Edits to an antibody Fv directed at a HigA-family antidote protein

The target is the HigA-family addiction module antidote protein of Rubritalea profundi: MSNTQQNKMKTIPRINPAVQLLKDELKHRIISQTKLAAECSVSKGMISDIVHDRKRISVEMALKLEAFLGIRANIWLEAQLNYEIHQARQCLKSA

Starting Fv, numbered sequentially along each chain: VH: QVQLVQSGAEVKKPGASVKVSCKASGYTFTSYFISWVRQAPGQGLEWMGVIGSIFPIKYAQKLQGRVTMTTDTSTSTAYMELRSLRSDDTAVYYCARGPPFSMAVWGQGTTVTVSS VL: DIQMTQSPSSLSASVGDRVTITCRASEDVSSFLSWYQQKPGKAPKLLIYAASKLQTGVPSRFSGSGSGTDFTLTISSLQPEDFATYYCQQTYNNSTFGQGTKLEIK

All structures and binding outcomes here are computed predictions, not measurements.

1. VH T28K (CDR-H1) and VH P99R (CDR-H3) replace residues resting against target Gln20 and Ile71, respectively. Applied to the starting baseline, the pair is predicted to be about binding-neutral and is dropped. The pose shifts, and VH Lys28 finds no stable partner. VH Arg99 touches target Ile71 and Arg29, where like charges may offset the added contact.

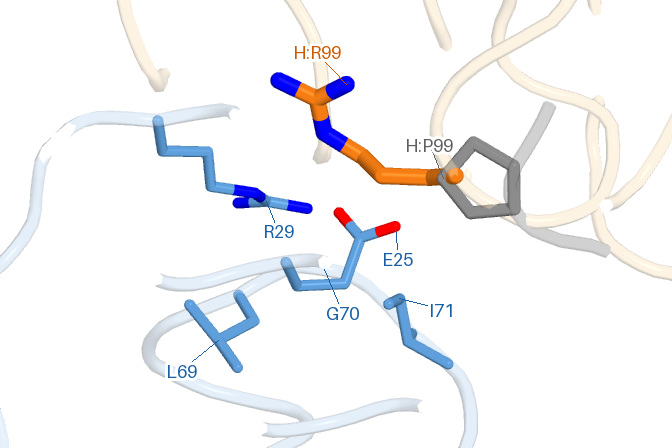
VH P99R near target Glu25, Arg29 and Ile71, with the old side chain gray, the new one orange and target residues blue. Here and below, any dashes link polar atoms that lie close in one sampled model; the text goes by what most predictions agree on, which may be fewer bonds.

2. VH F101I (CDR-H3) replaces a ring that grazes target Arg72, and VL Y92L (CDR-L3) a residue whose backbone hydrogen-bonds to it. Modelling suggests essentially unchanged binding, and the baseline stands. VH Ile101 makes no lasting contact, while VL Leu92 keeps the backbone bond, so neither ring seems essential here.

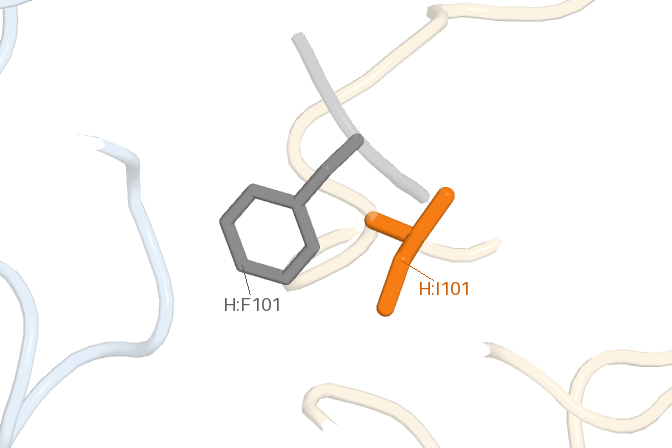
VH F101I, with the old binder laid onto the new pose and no target residue close enough to draw.

3. VH S31Y (CDR-H1) removes a hydroxyl bonded to target Asp24, and VH P100F (CDR-H3) replaces a proline against target Ile75. In this variant, predicted binding is about as strong as in the baseline, which is retained. The pose shifts: VH Tyr31 lies along target Pro13, Ile15, Pro17 and Gln20, and VH Phe100 still meets Ile75. Contacts lost by VH Thr28 and Tyr32 may cancel the gains.

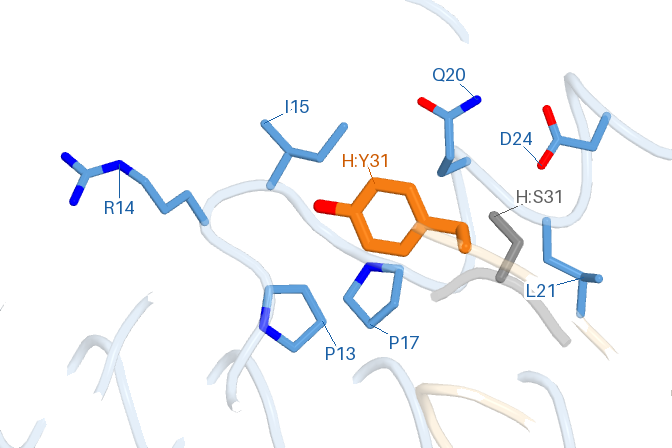
VH S31Y with target Pro13, Ile15, Pro17, Gln20 and Asp24.

4. VH P100D and VH A104D, both in CDR-H3, replace the proline on target Ile75 and an alanine with no regular partner. Together they are predicted to favor binding strongly, giving a new baseline. In a shifted pose, VH Asp100 touches Ile75, and VH Asp104 sits near the like-charged target Glu25. An acid may suit the neighborhood of target Arg72, but the contacts do not explain so large a gain, and neither edit is isolated.

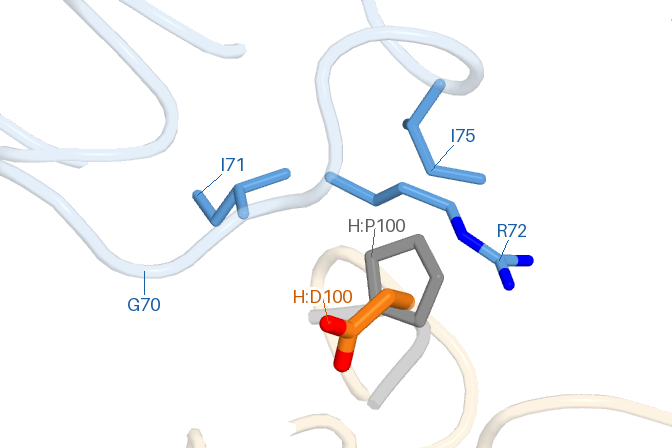
VH P100D with target Ile71, Arg72 and Ile75.

5. VL Y49Q replaces a framework tyrosine that hydrogen-bonds to target Arg29 and rests on Gly70. Modelling suggests better binding, and the edit is kept. VL Gln49 stays against Gly70 and hydrogen-bonds to the backbone of target Leu69 and Gly70. A slim, flexible amide probably matches this exposed main chain better than a rigid ring.

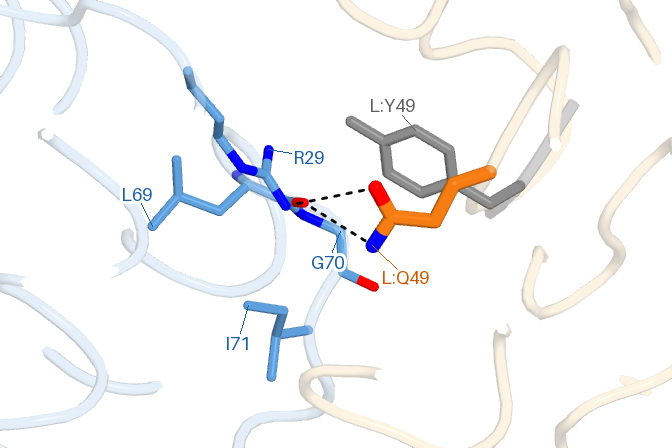
VL Y49Q with target Arg29, Leu69 and Gly70.

6. VH I54V (CDR-H2) shortens a side chain nestled against target Pro17, Ala79 and Asn82, at a position whose backbone also bonds to Asn82. Predicted binding is stronger than in the baseline, and the edit is carried forward. VH Val54 keeps the same contacts, so they do not explain the gain; the smaller residue may simply fit more easily.

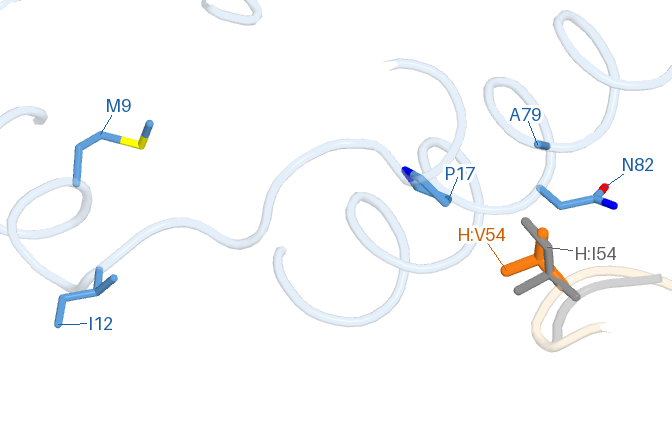
VH I54V with target Pro17, Ala79 and Asn82.

7. VH R97Q (CDR-H3) removes a positive charge in marginal contact with target Glu25 and His28, and VL F32L (CDR-L1) removes a ring lying against target Glu66 and Arg72. The pair is predicted to disfavor binding strongly and is discarded. The model cannot place the variant reliably. Losing either the attraction to Glu25 or the flat aromatic surface could be responsible.

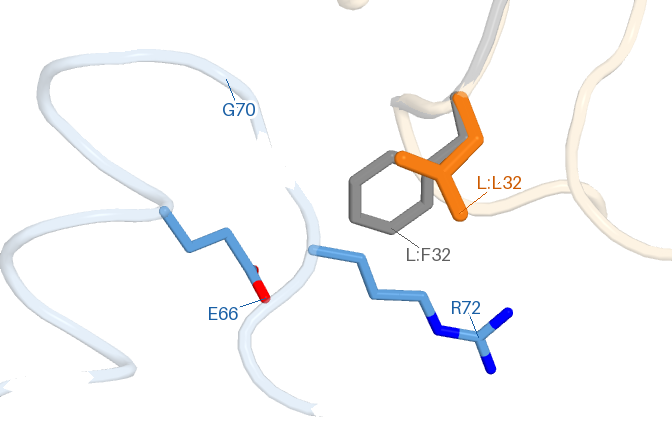
VL F32L with target Glu66, Gly70 and Arg72, the variant laid onto the earlier design's pose.

8. VH P99K replaces a proline now touching target Glu25 and Ile71, and VL Y92Q a tyrosine that leans on target Arg72 and bonds to it through the backbone. Modelling suggests much poorer binding, so the baseline stands. No dependable complex emerges. The proline may brace CDR-H3 in its present pose, although both positions tolerated substitution in the starting design.

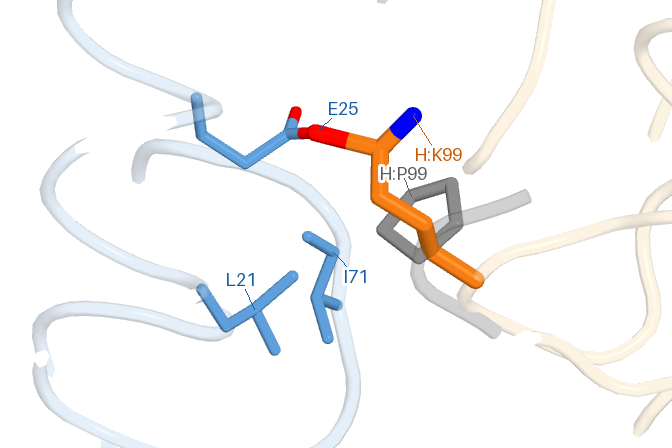
VH P99K with target Leu21, Glu25 and Ile71.

9. VH Y32K (CDR-H1) replaces a tyrosine that covers target Leu21, Asp24 and Glu25 and hydrogen-bonds to Glu25, while VH R97N removes the arginine at the edge of Glu25 and His28. Predicted binding is far weaker than in the baseline, and both edits are dropped. VH Lys32 forms a salt bridge with Glu25, but VH Asn97 has no stable contact and VH Thr28 loses its bonds to Asp24. The new ion pair apparently cannot cover these losses and that of the ring.

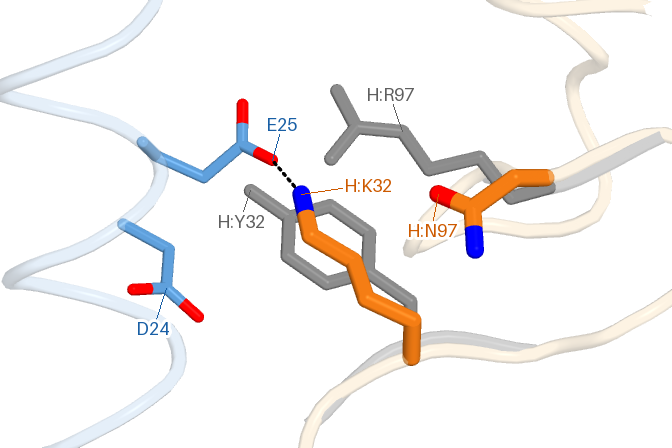
VH Y32K and VH R97N with target Asp24 and Glu25, the old binder laid onto the new pose.

10. VH T28A removes a hydroxyl now bonded to target Gln20 and Asp24, and VH P99L replaces the proline against target Glu25 and Ile71. The pair is predicted to disfavor binding strongly and is not kept. The binder's placement becomes uncertain. Both positions accepted edits in trial 1, so any dependence on the hydroxyl or the proline probably arose as the pose changed.

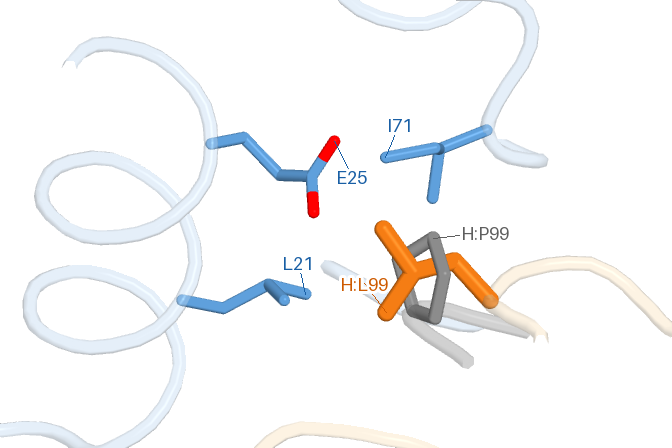
VH P99L with target Leu21, Glu25 and Ile71.

11. VH Y32R alone replaces the tyrosine spanning target Leu21, Asp24 and Glu25. Modelling suggests poorer binding, and the tyrosine stays. VH Arg32 forms a salt bridge with Glu25 but no longer covers Leu21 or Asp24. As with lysine, complementary charge seems worth less than a ring offering both broad contact and a hydrogen bond.

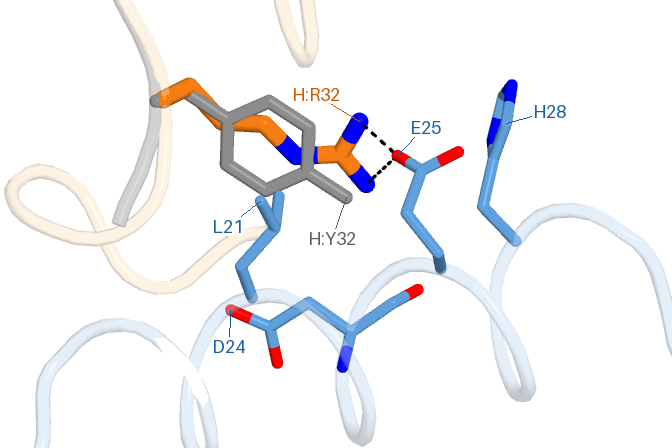
VH Y32R with target Leu21, Asp24 and Glu25, the old binder laid onto the new pose.

12. VH S102M (CDR-H3) replaces a serine with no regular partner, and VL F32Y adds a hydroxyl to the ring against target Glu66 and Arg72. Predicted binding is stronger than in the baseline, and both edits are adopted. VL Tyr32 hydrogen-bonds to Glu66 while staying on Arg72, and VH Met102 just brushes target Gly70. VH Asp100 gains contact with target Ile71 and Arg72, including a bond to the Arg72 backbone, as VL Tyr92 lets go of Arg72. These polar bonds plausibly help, though the edits cannot be credited separately.

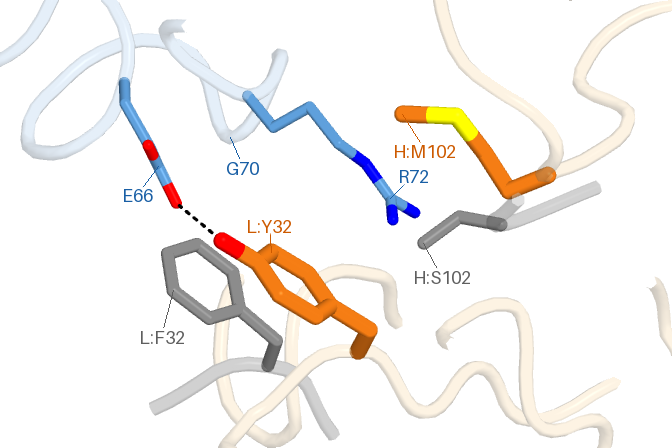
VL F32Y and VH S102M with target Glu66, Gly70 and Arg72.

13. VH D100Y replaces an aspartate that touches target Ile71, Arg72 and Ile75, forming a salt bridge with Arg72 and a hydrogen bond to its backbone. The edit is predicted to disfavor binding strongly and is discarded. The model finds no reliable binding mode. Phenylalanine was tolerated here in trial 3, so the likely cause is loss of the polar network that has since formed, more than bulk alone.

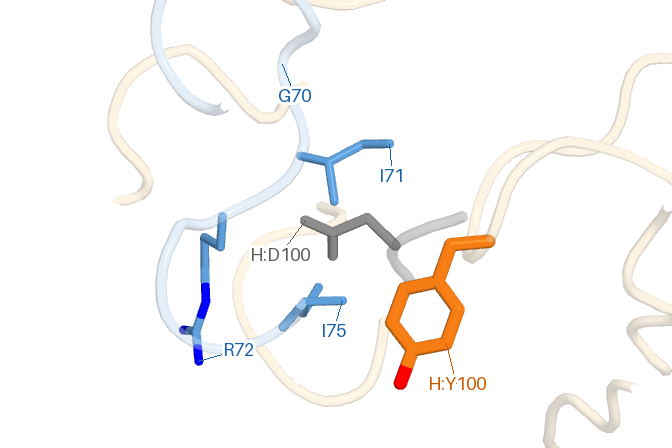
VH D100Y with target Ile71, Arg72 and Ile75.

14. VH D100E lengthens the acid paired with target Arg72, and VL Y32F removes the hydroxyl bonded to target Glu66. Modelling suggests poorer binding, so the baseline stands. VH Glu100 keeps the salt bridge and Ile75 contact but loses Ile71 and the bond to the Arg72 backbone. VL Phe32 touches Glu66 and Arg72 without a hydrogen bond. Either lost bond could account for the decline.

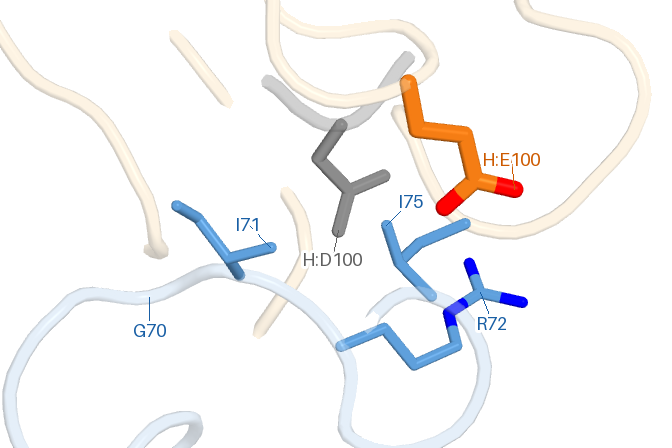
VH D100E with target Ile71, Arg72 and Ile75.

15. VH S31F replaces a serine that now bonds to the target Pro17 backbone and touches Gln20 and Leu21. VL K53H (CDR-L2) replaces a lysine that bonds to the target Ala67 backbone and lies along Leu69 and Gly70. Predicted binding is weaker than in the baseline, and neither edit is kept. VH Phe31 reaches target Pro13 but gives up the hydrogen bond and Leu21, while VL His53 keeps its bond but loses Leu69. Reduced contact with either leucine may contribute.

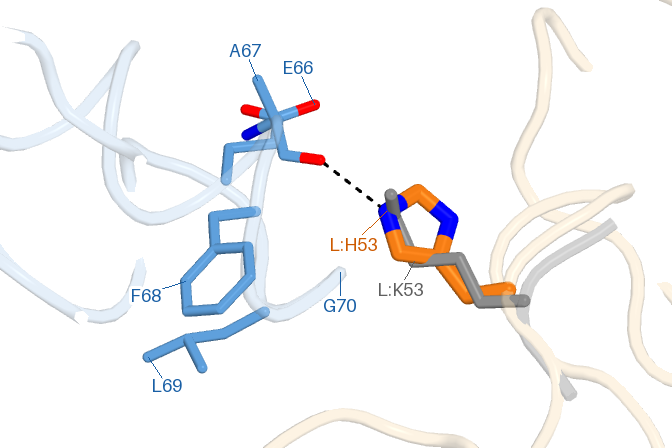
VL K53H with target Ala67, Leu69 and Gly70.

16. VH S31T adds a methyl group to the same serine, beside target Pro17, Gln20 and Leu21. The edit is predicted to be roughly binding-neutral, and the serine stays. VH Thr31 touches these residues without bonding to the Pro17 backbone, suggesting that this bond is dispensable when close contact is preserved.

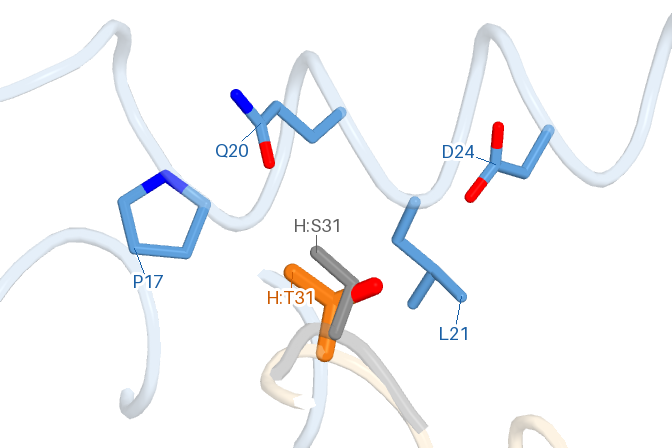
VH S31T with target Pro17, Gln20 and Leu21.

The best design is the baseline from trial 12, carrying VH I54V, P100D, S102M and A104D with VL F32Y and Y49Q. It is predicted to bind far better than the starting Fv, with a confidently modelled interface.

Final sequence: VH: QVQLVQSGAEVKKPGASVKVSCKASGYTFTSYFISWVRQAPGQGLEWMGVIGSVFPIKYAQKLQGRVTMTTDTSTSTAYMELRSLRSDDTAVYYCARGPDFMMDVWGQGTTVTVSS VL: DIQMTQSPSSLSASVGDRVTITCRASEDVSSYLSWYQQKPGKAPKLLIQAASKLQTGVPSRFSGSGSGTDFTLTISSLQPEDFATYYCQQTYNNSTFGQGTKLEIK

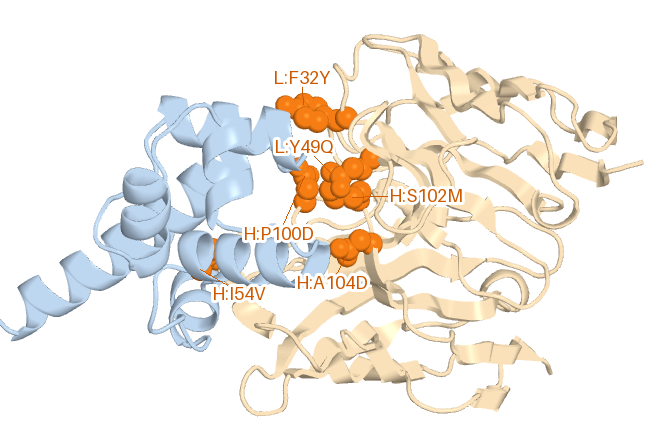
The final complex, with the target pale blue, the binder pale orange and side chains that differ from the start as orange spheres.

Against this target, the predictions favor a short acid at VH 100 to engage target Arg72 and its backbone, with tyrosine at VL 32 spanning Arg72 and Glu66. The target backbone from Ala67 to Gly70 suits flexible hydrogen-bond donors, VL Gln49 and Lys53. The helix bearing target Gln20, Leu21, Asp24 and Glu25 is best served by tyrosine at VH 32, alongside small hydroxyl residues at VH 28 and 31. Valine at VH 54 suits target Pro17, Ala79 and Asn82, while VH Phe33 and Phe55, never varied, cover target Ile75.

In the final pose, the predictions argue against a basic residue at VH 32 or tyrosine at VH 100. VH Arg97, which ends up salt-bridged to target Glu25, and VH Pro99 are also safer left in place, although the evidence for both comes only from paired edits.